# Mutating a nanobody against a cyclophilin-like domain

The target is a cyclophilin-like domain-containing protein from Gammaproteobacteria: MKSLSMAGTLRRLCFVLAVQGSVGSVMAQAESSSTKEDAVNTETEIILDIDGSIVHVSLEDSAATRDFLAQLPLTLSFGDYHGIEKVSDLPSRLSTEGAPAGFDPQVGSFTYYAPWGNLAIFYRDFGYSRSLVNLGTVTSGLEHLSQSDSFTATISVAR

The starting nanobody is: QVQLQESGGGLVQPGGSLRLSCAASGRIDSRTILGWFRQAPGKGREFVASISWSLDFTDYTDSVKGRFTISRDNAKNTMYLQMNNLKPEDTATYYCARVKRLYSPDYESGADHWGQGTQVTVSS

The two are predicted to dock like this:
């Protein structure tokens, strides 16, 4: 399994095997050719570990998410922004090549605000924002983001 | 506290160029976004371009991409807009602004300081 998402964005949900027993999505097992792998548009699962409380996020495949994944694992401090989202500065900027001019986030959107170089994870609805880049969506554990005004999370690829 | 002043506007023929300057007095902190906006007669004010004061980030509205270039000189506390291949529809009063954020569809509500504006007129 593996999953192979091609030209589309936001369309495919592809889980790296990370959590057992919950939803039961699995992909794995390959051998033989050691050439390039995998699929464009394959979604990658990451987790945020907040003192043992786990938030799962599914990332789309883009220049921005590839740059983000290259920085993981990260331990970041998140603060609250206006009761709508949690934010944390990234150590390195993400490429916005190929990204739309802006994005209209929904509850659970996992995003990057390019002008400030920060992650922004929405736990309430918000309007269209220029220079906001979609990276993916929280798939479980969203409630852990709104329990306090700030928290520290360790972000890693699931598994 | 910060004051912004535009300069460099004028009358130019289609295809011509102008360079606008926005000089700031007072402190501009590292998380500031500066932007250019414009208002044509009978229209609302619209976003043109923005630049992060500390990061390598710029953004442009679609109608000016490839023709306008925003830049900054932090030592002079100044932002610039190089406008090339000007068209009659670029005619407007141009404003610089300090922008707190661009998250909202109402970009003007994200700006907390505005310059007085400089007129750009493109006509033959």
């Amino acid at each position: 399994m593996k999953s192979l998402s091609m030209a589309g964005t936001l369309r495919r949900l592809c889980f790296v095997l990370a959590v057992q027993g919950s939803v039961g999505s699995v992909m794995a097992q390959a051998e033989s050719s050691s050439t390039k792998e995998d699929a464009v548009n394959t979604e990658t699962e990451i987790i945020l570990d907040i003192d043992g409380s786990i938030v799962h996020v599914s990332l789309e495949d883009s220049a921005a998410t590839r740059d983000f994944l290259a920085q993981l694992p990260l331990t970041l401090s998140f603060g609250d922004y206006h009761g709508i989202e949690k934010v944390s500065d990234l150590p390195s900027r993400l490429s916005t090549e190929g990204a739309p001019a802006g994005f209209d986030p929904q509850v659970g959107s996992f995003t990057y605000y390019a002008p400030w170089g920060n992650l922004a994870i929405f736990y309430r609805d918000f309007g269209y924002s220029r220079s906001l880049v979609n990276l993916g969506t929280v798939t479980s554990g969203l409630e852990h983001l709104s329990q306090s005004d700030s928290f520290t999370a360790t972000i890693s690829v699931a598994r | 506290q910060v004051q912004l002043q535009e300069s460099g506007g004028g009358l130019v023929q289609p295809g011509g160029s102008l360079r606008l300057s926005c000089a700031a007095s007072g402190r501009i902190d590292s998380r500031t976004i500066l932007g250019w906006f414009r208002q044509a007669p009978g229209k609302g004010r619209e976003f043109v371009a923005s630049i992060s004061w500390s990061l390598d980030f710029t953004d442009y509205t679609d109608s000016v991409k490839g023709r306008f270039t925003i830049s900054r000189d932090n030592a002079k506390n100044t932002m610039y807009l190089q406008m090339n291949n000007l068209k009659p529809e670029d005619t407007a009063t141009y404003y610089c602004a300090r922008v707190k954020r661009l998250y909202s569809p109402d970009y003007e509500s994200g700006a907390d300081h505005w310059g007085q504006g400089t007129q750009v007129t493109v006509s033959s």

The target site combines strand residues, including Y81, E85, D89, Y113 and F122, with loops carrying R93, A114 to W116 and F126 to S131. Numbering runs sequentially along each chain, with no antibody scheme. All structures and binding outcomes here are computed, not measured.

## Step 1: S54K+L102M

Carrying S54K+L102M, the nanobody is predicted to bind far more strongly than the starting design. In CDR3, L102 makes backbone hydrogen bonds to target Y113 and R130. The flexible M102 instead packs against target Y81, Y113 and W116 and hydrogen-bonds to Y81 through its backbone. Position 54 in CDR2 has no steady contact either way. Aromatic packing may help, but neither mutation is isolated. Both carry forward.

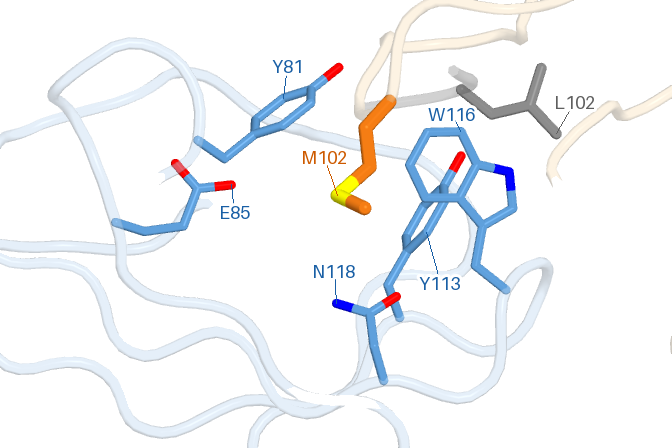
L102M near target Y81, Y113 and W116, with the old side chain gray, the new one orange and target residues blue. The close-ups each come from a single predicted structure, whose polar contacts are dashed; a bond that most other predictions lack is treated as absent in the text.

## Step 2: R31I+S109T

Predicted affinity following R31I+S109T increases over the best design so far. In CDR1, I31 gives up arginine's salt bridge to target D89, but still packs against target W116 and adds a backbone hydrogen bond to it. The pose shifts, and binder K54 takes over D89, a handover that may explain the gain. CDR3 position 109 stays out of steady contact. Both mutations are kept.

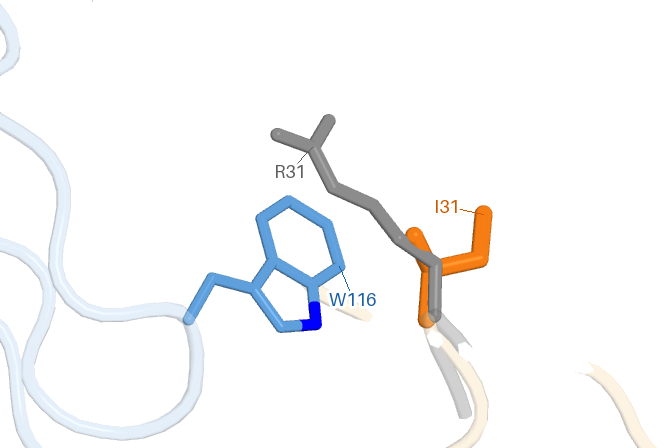
R31I beside target W116.

## Step 3: K54S+M102L

The K54S+M102L variant is expected to be far less able to bind. Serine is short and uncharged, and loses lysine's salt bridge to target D89, along with its packing and hydrogen bond at W116. Binder L102 packs against target F126 and S129, which methionine only grazes in this pose, so the lost lysine is the likelier cause. The pair is dropped.

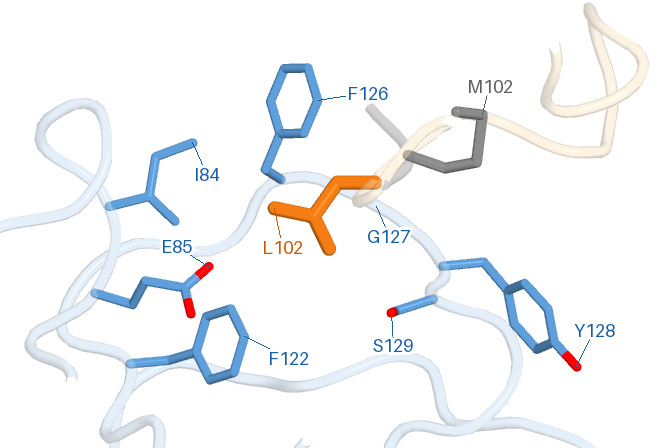
M102L near target F126, Y128 and S129.

## Step 4: M102L+Y107G

With M102L+Y107G, the nanobody is predicted to bind about as well as the best design so far. L102 again meets target F126 and S129, while glycine removes CDR3's Y107 packing against target R130. Unless the effects cancel, both are tolerated, which further implicates K54S in step 3. Neither is kept.

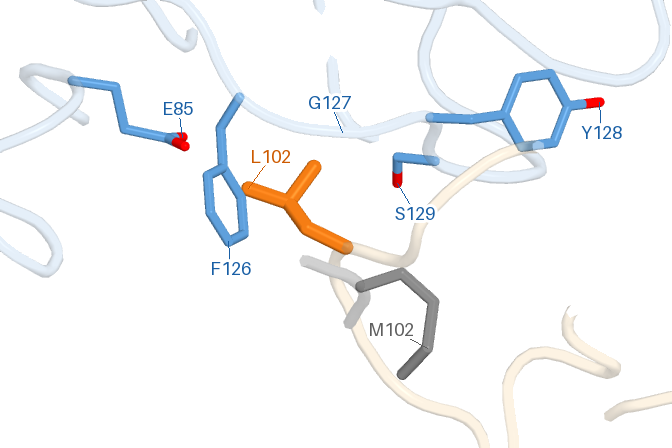
M102L beside target F126, G127 and S129.

## Step 5: F57S

Computed affinity rises with F57S. This CDR2 phenylalanine rests against target A114, P115 and S131. Serine keeps the P115 contact and hydrogen-bonds to the A114 backbone, so a small polar group seems to suit this loop better than a ring. Binder R101 also gains hydrogen bonds to target S129, although binder Y60 and Y107 let go of target R130. F57S carries forward.

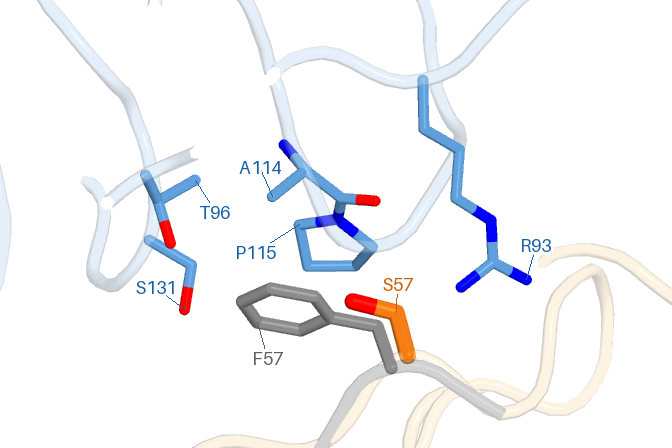
F57S near target A114, P115 and S131.

## Step 6: L55F+D56N

L55F+D56N is expected to weaken binding. In CDR2, F55 keeps leucine's packing against target R93 and W116 and adds G117, but loses the backbone hydrogen bond to R93. N56 gives up aspartate's charge and faint contact with R93. Binder S57 also switches its hydrogen bond from target A114 to R93. Either added bulk or lost charge could be responsible, and both mutations are dropped.

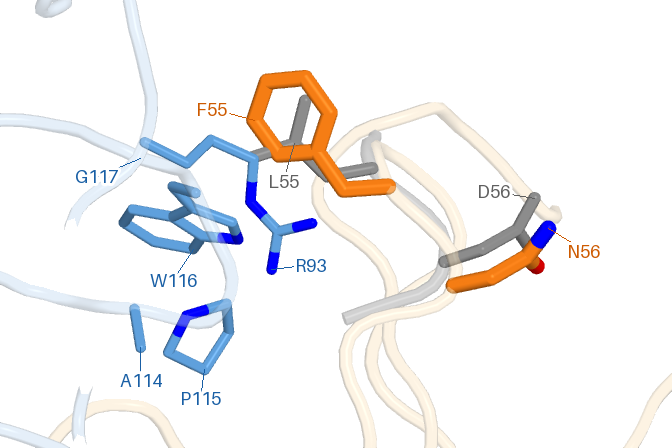
L55F+D56N near target R93, W116 and G117.

## Step 7: L55W

Carrying L55W, the nanobody is a far weaker binder in the prediction. Tryptophan still packs against target R93 and W116, but the backbone hydrogen bond to R93 goes, and neighboring binder K54 loses its hold on target D89 and W116. The large ring probably disturbs how CDR2 sits. Leucine stays.

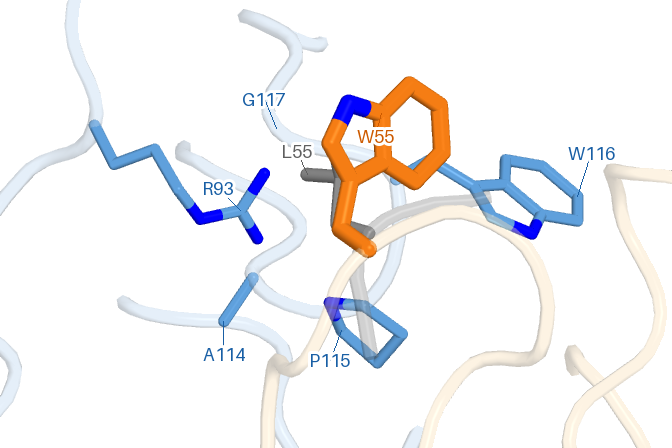
L55W beside target R93 and W116.

## Step 8: S57N+Y103M

Modelled affinity falls sharply after S57N+Y103M. N57 packs against target A114 and P115 without serine's hydrogen bond. In CDR3, Y103 packs against target Y128 and pairs with its backbone, whereas M103 merely brushes that loop. Binder R101 also loses its hydrogen bonds to target S129. CDR2 and CDR3 both seem to loosen, so the blame cannot be assigned. Neither mutation is kept.

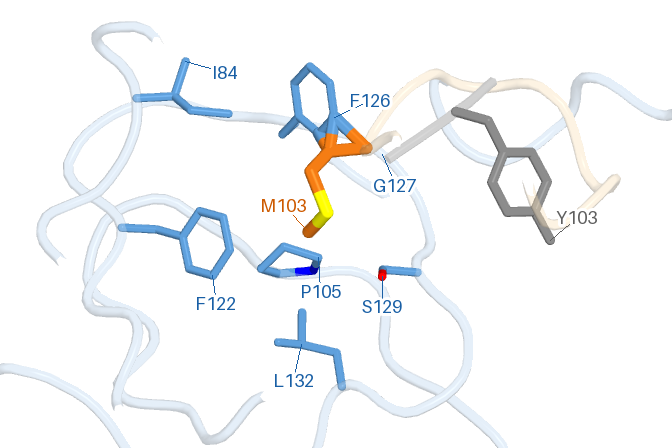
Y103M near target F122, F126, G127 and S129.

## Step 9: I31V+S52G

The I31V+S52G variant is predicted to be far less able to bind. No reliable pose emerges, so only the old contacts can guide us. Valine shortens the side chain lying against target W116, and glycine removes the CDR2 hydroxyl that hydrogen-bonds to the target's P115 backbone. Either could matter, and the pair is discarded.

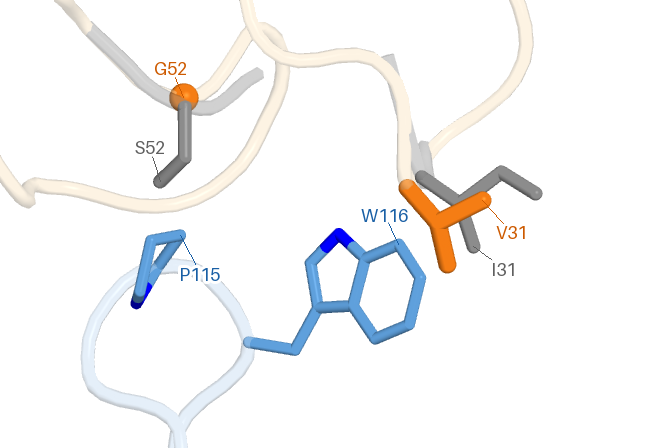
I31V+S52G laid onto the earlier pose, near target P115 and W116.

## Step 10: D59S+R101T

With D59S+R101T, the nanobody is expected to bind far more weakly, and its placement is uncertain. CDR2's D59 normally forms a salt bridge with target R130 and a hydrogen bond with S131. CDR3's R101 packs against target Y81, Y113 and W116, pairs with E85 and hydrogen-bonds to S129. Short, neutral replacements cannot supply either salt bridge, a plausible cause. Both are dropped.

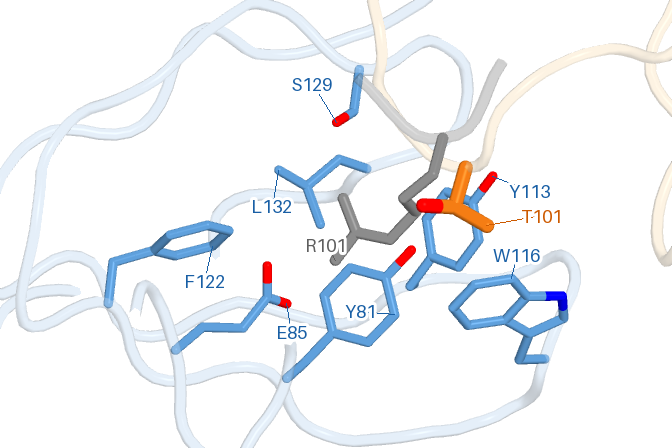
R101T laid onto the earlier pose, near target Y81, E85, Y113 and W116.

## Step 11: D59E+R101M

Predicted affinity drops steeply following D59E+R101M, again without a dependable pose. Glutamate keeps the negative charge but is longer, while methionine offers a long packing surface with no charge for target E85. Keeping one residue's charge and much of the other's reach is apparently not enough. Neither carries forward.

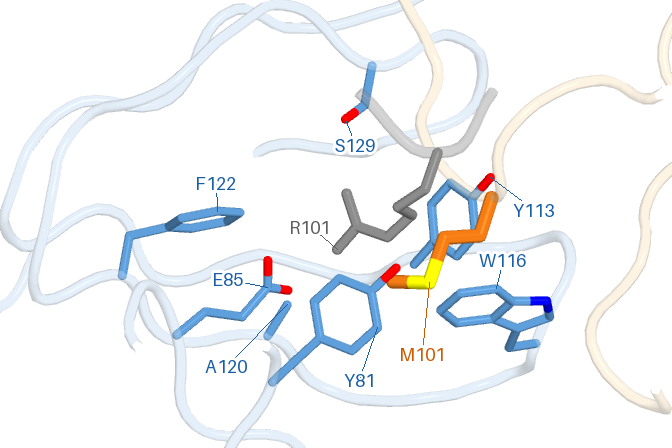
R101M laid onto the earlier pose, near target Y81, E85 and W116.

## Step 12: D59Q+R101V

The D59Q+R101V variant is also modelled as far less able to bind, with no trustworthy pose. Glutamine can hydrogen-bond but has no charge for target R130, and valine is a short, nonpolar stand-in for arginine. The pair is dropped. Since D59 and R101 change together in steps 10 to 12, their separate contributions are unresolved.

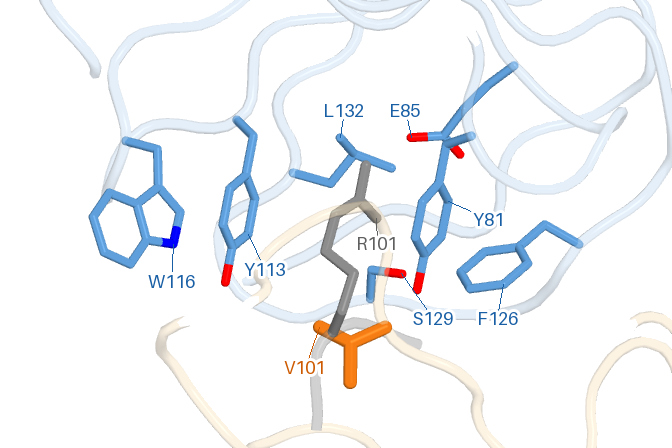
R101V near target Y81, E85, Y113 and W116.

## Step 13: I31R+M102L

Carrying I31R+M102L, the nanobody is predicted to be much weaker. R31 keeps the contacts with target W116 and reclaims D89, but the pose shifts and binder K54 loses both partners. L102 retains none of methionine's packing against target F122, F126 and G127. The two positive side chains may compete for D89, though leucine could also cost more here than in step 4. Neither is kept.

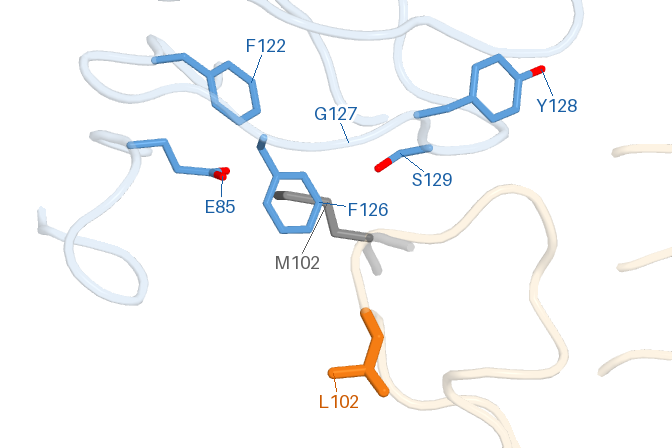
M102L near target F122, F126 and G127.

## Step 14: S52A

Computed affinity decreases greatly with S52A. Alanine still packs against target P115 but cannot hydrogen-bond to its backbone. The bonds from binder S57 to target A114 and from the binder R101 side chain to target S129 vanish too. Only a hydroxyl is removed, which suggests it helps position the wider interface. Serine stays.

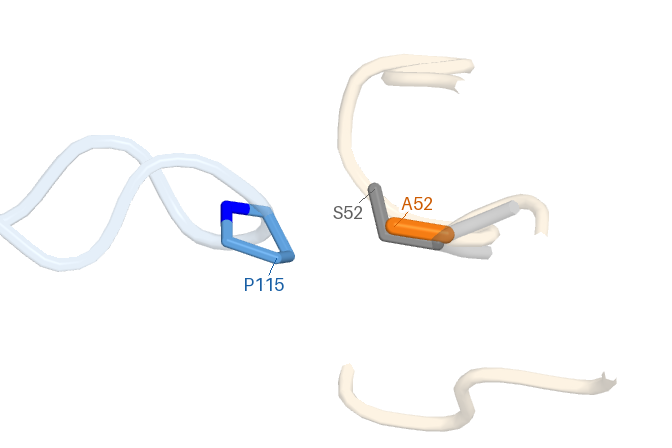
S52A beside target P115.

## Step 15: K54V

K54V is expected to leave the nanobody far less able to bind, and it yields no reliable pose. Valine has neither the length nor the amine that lysine uses to reach target D89 and the W116 backbone. This single mutation supports the reading of step 3, and lysine stays.

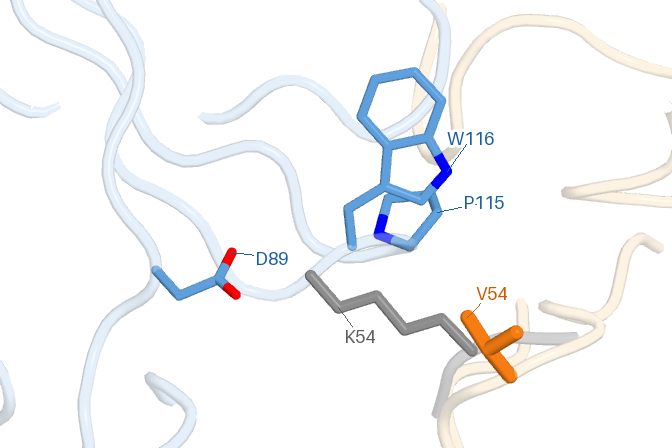
K54V laid onto the earlier pose, near target D89, P115 and W116.

## Step 16: R101M+Y103L

With R101M+Y103L, predicted binding is far weaker and the pose is unresolved. Methionine cannot form the salt bridge to target E85, and leucine replaces the aromatic residue lying against target Y128. Binder D59 is intact, so changing these two CDR3 residues suffices for a large loss. Both mutations are dropped.

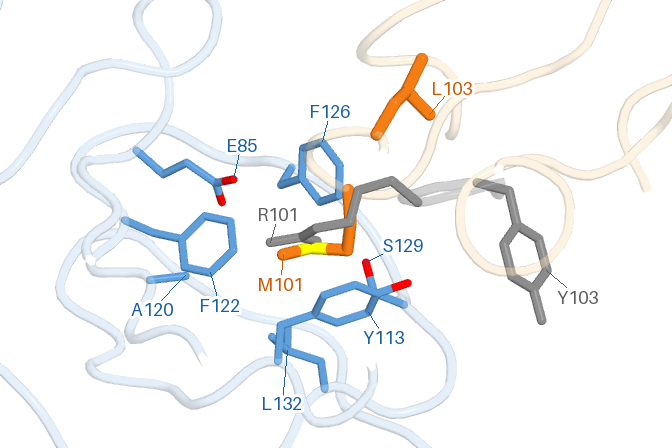
R101M+Y103L near target E85, Y113, F122 and S129.

## What this target wants

The best design overall comes from step 5 and carries R31I+S54K+F57S+L102M+S109T: QVQLQESGGGLVQPGGSLRLSCAASGRIDSITILGWFRQAPGKGREFVASISWKLDSTDYTDSVKGRFTISRDNAKNTMYLQMNNLKPEDTATYYCARVKRMYSPDYETGADHWGQGTQVTVSS

It is predicted to bind far more strongly than the starting nanobody, with a confidently modelled interface.

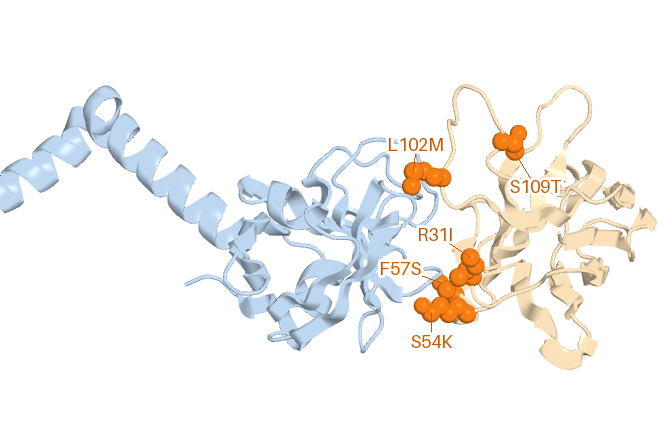
The final complex, with the target pale blue, the binder pale orange and side chains that differ from the start as orange spheres.

The predictions favor a binder that surrounds the target's A114 to W116 loop. Single mutations give the clearest evidence: a hydroxyl at binder 52 for the P115 backbone, lysine at 54 for D89 and W116, leucine at 55 against R93 and W116, and serine at 57 for the A114 backbone.

Paired mutations point less firmly to isoleucine at binder 31 against target W116, aspartate at 59 for target R130, arginine at 101 for target E85 and the nearby aromatics, and tyrosine at 103 along target Y128. Binder M102 packs near target F126, though leucine is tolerated there in one background.

The predictions argue against bulky rings at binder 55 or 57, removing the hydroxyl at 52, short neutral residues at 54 and, more tentatively, an uncharged 101 or a second positive residue competing for target D89.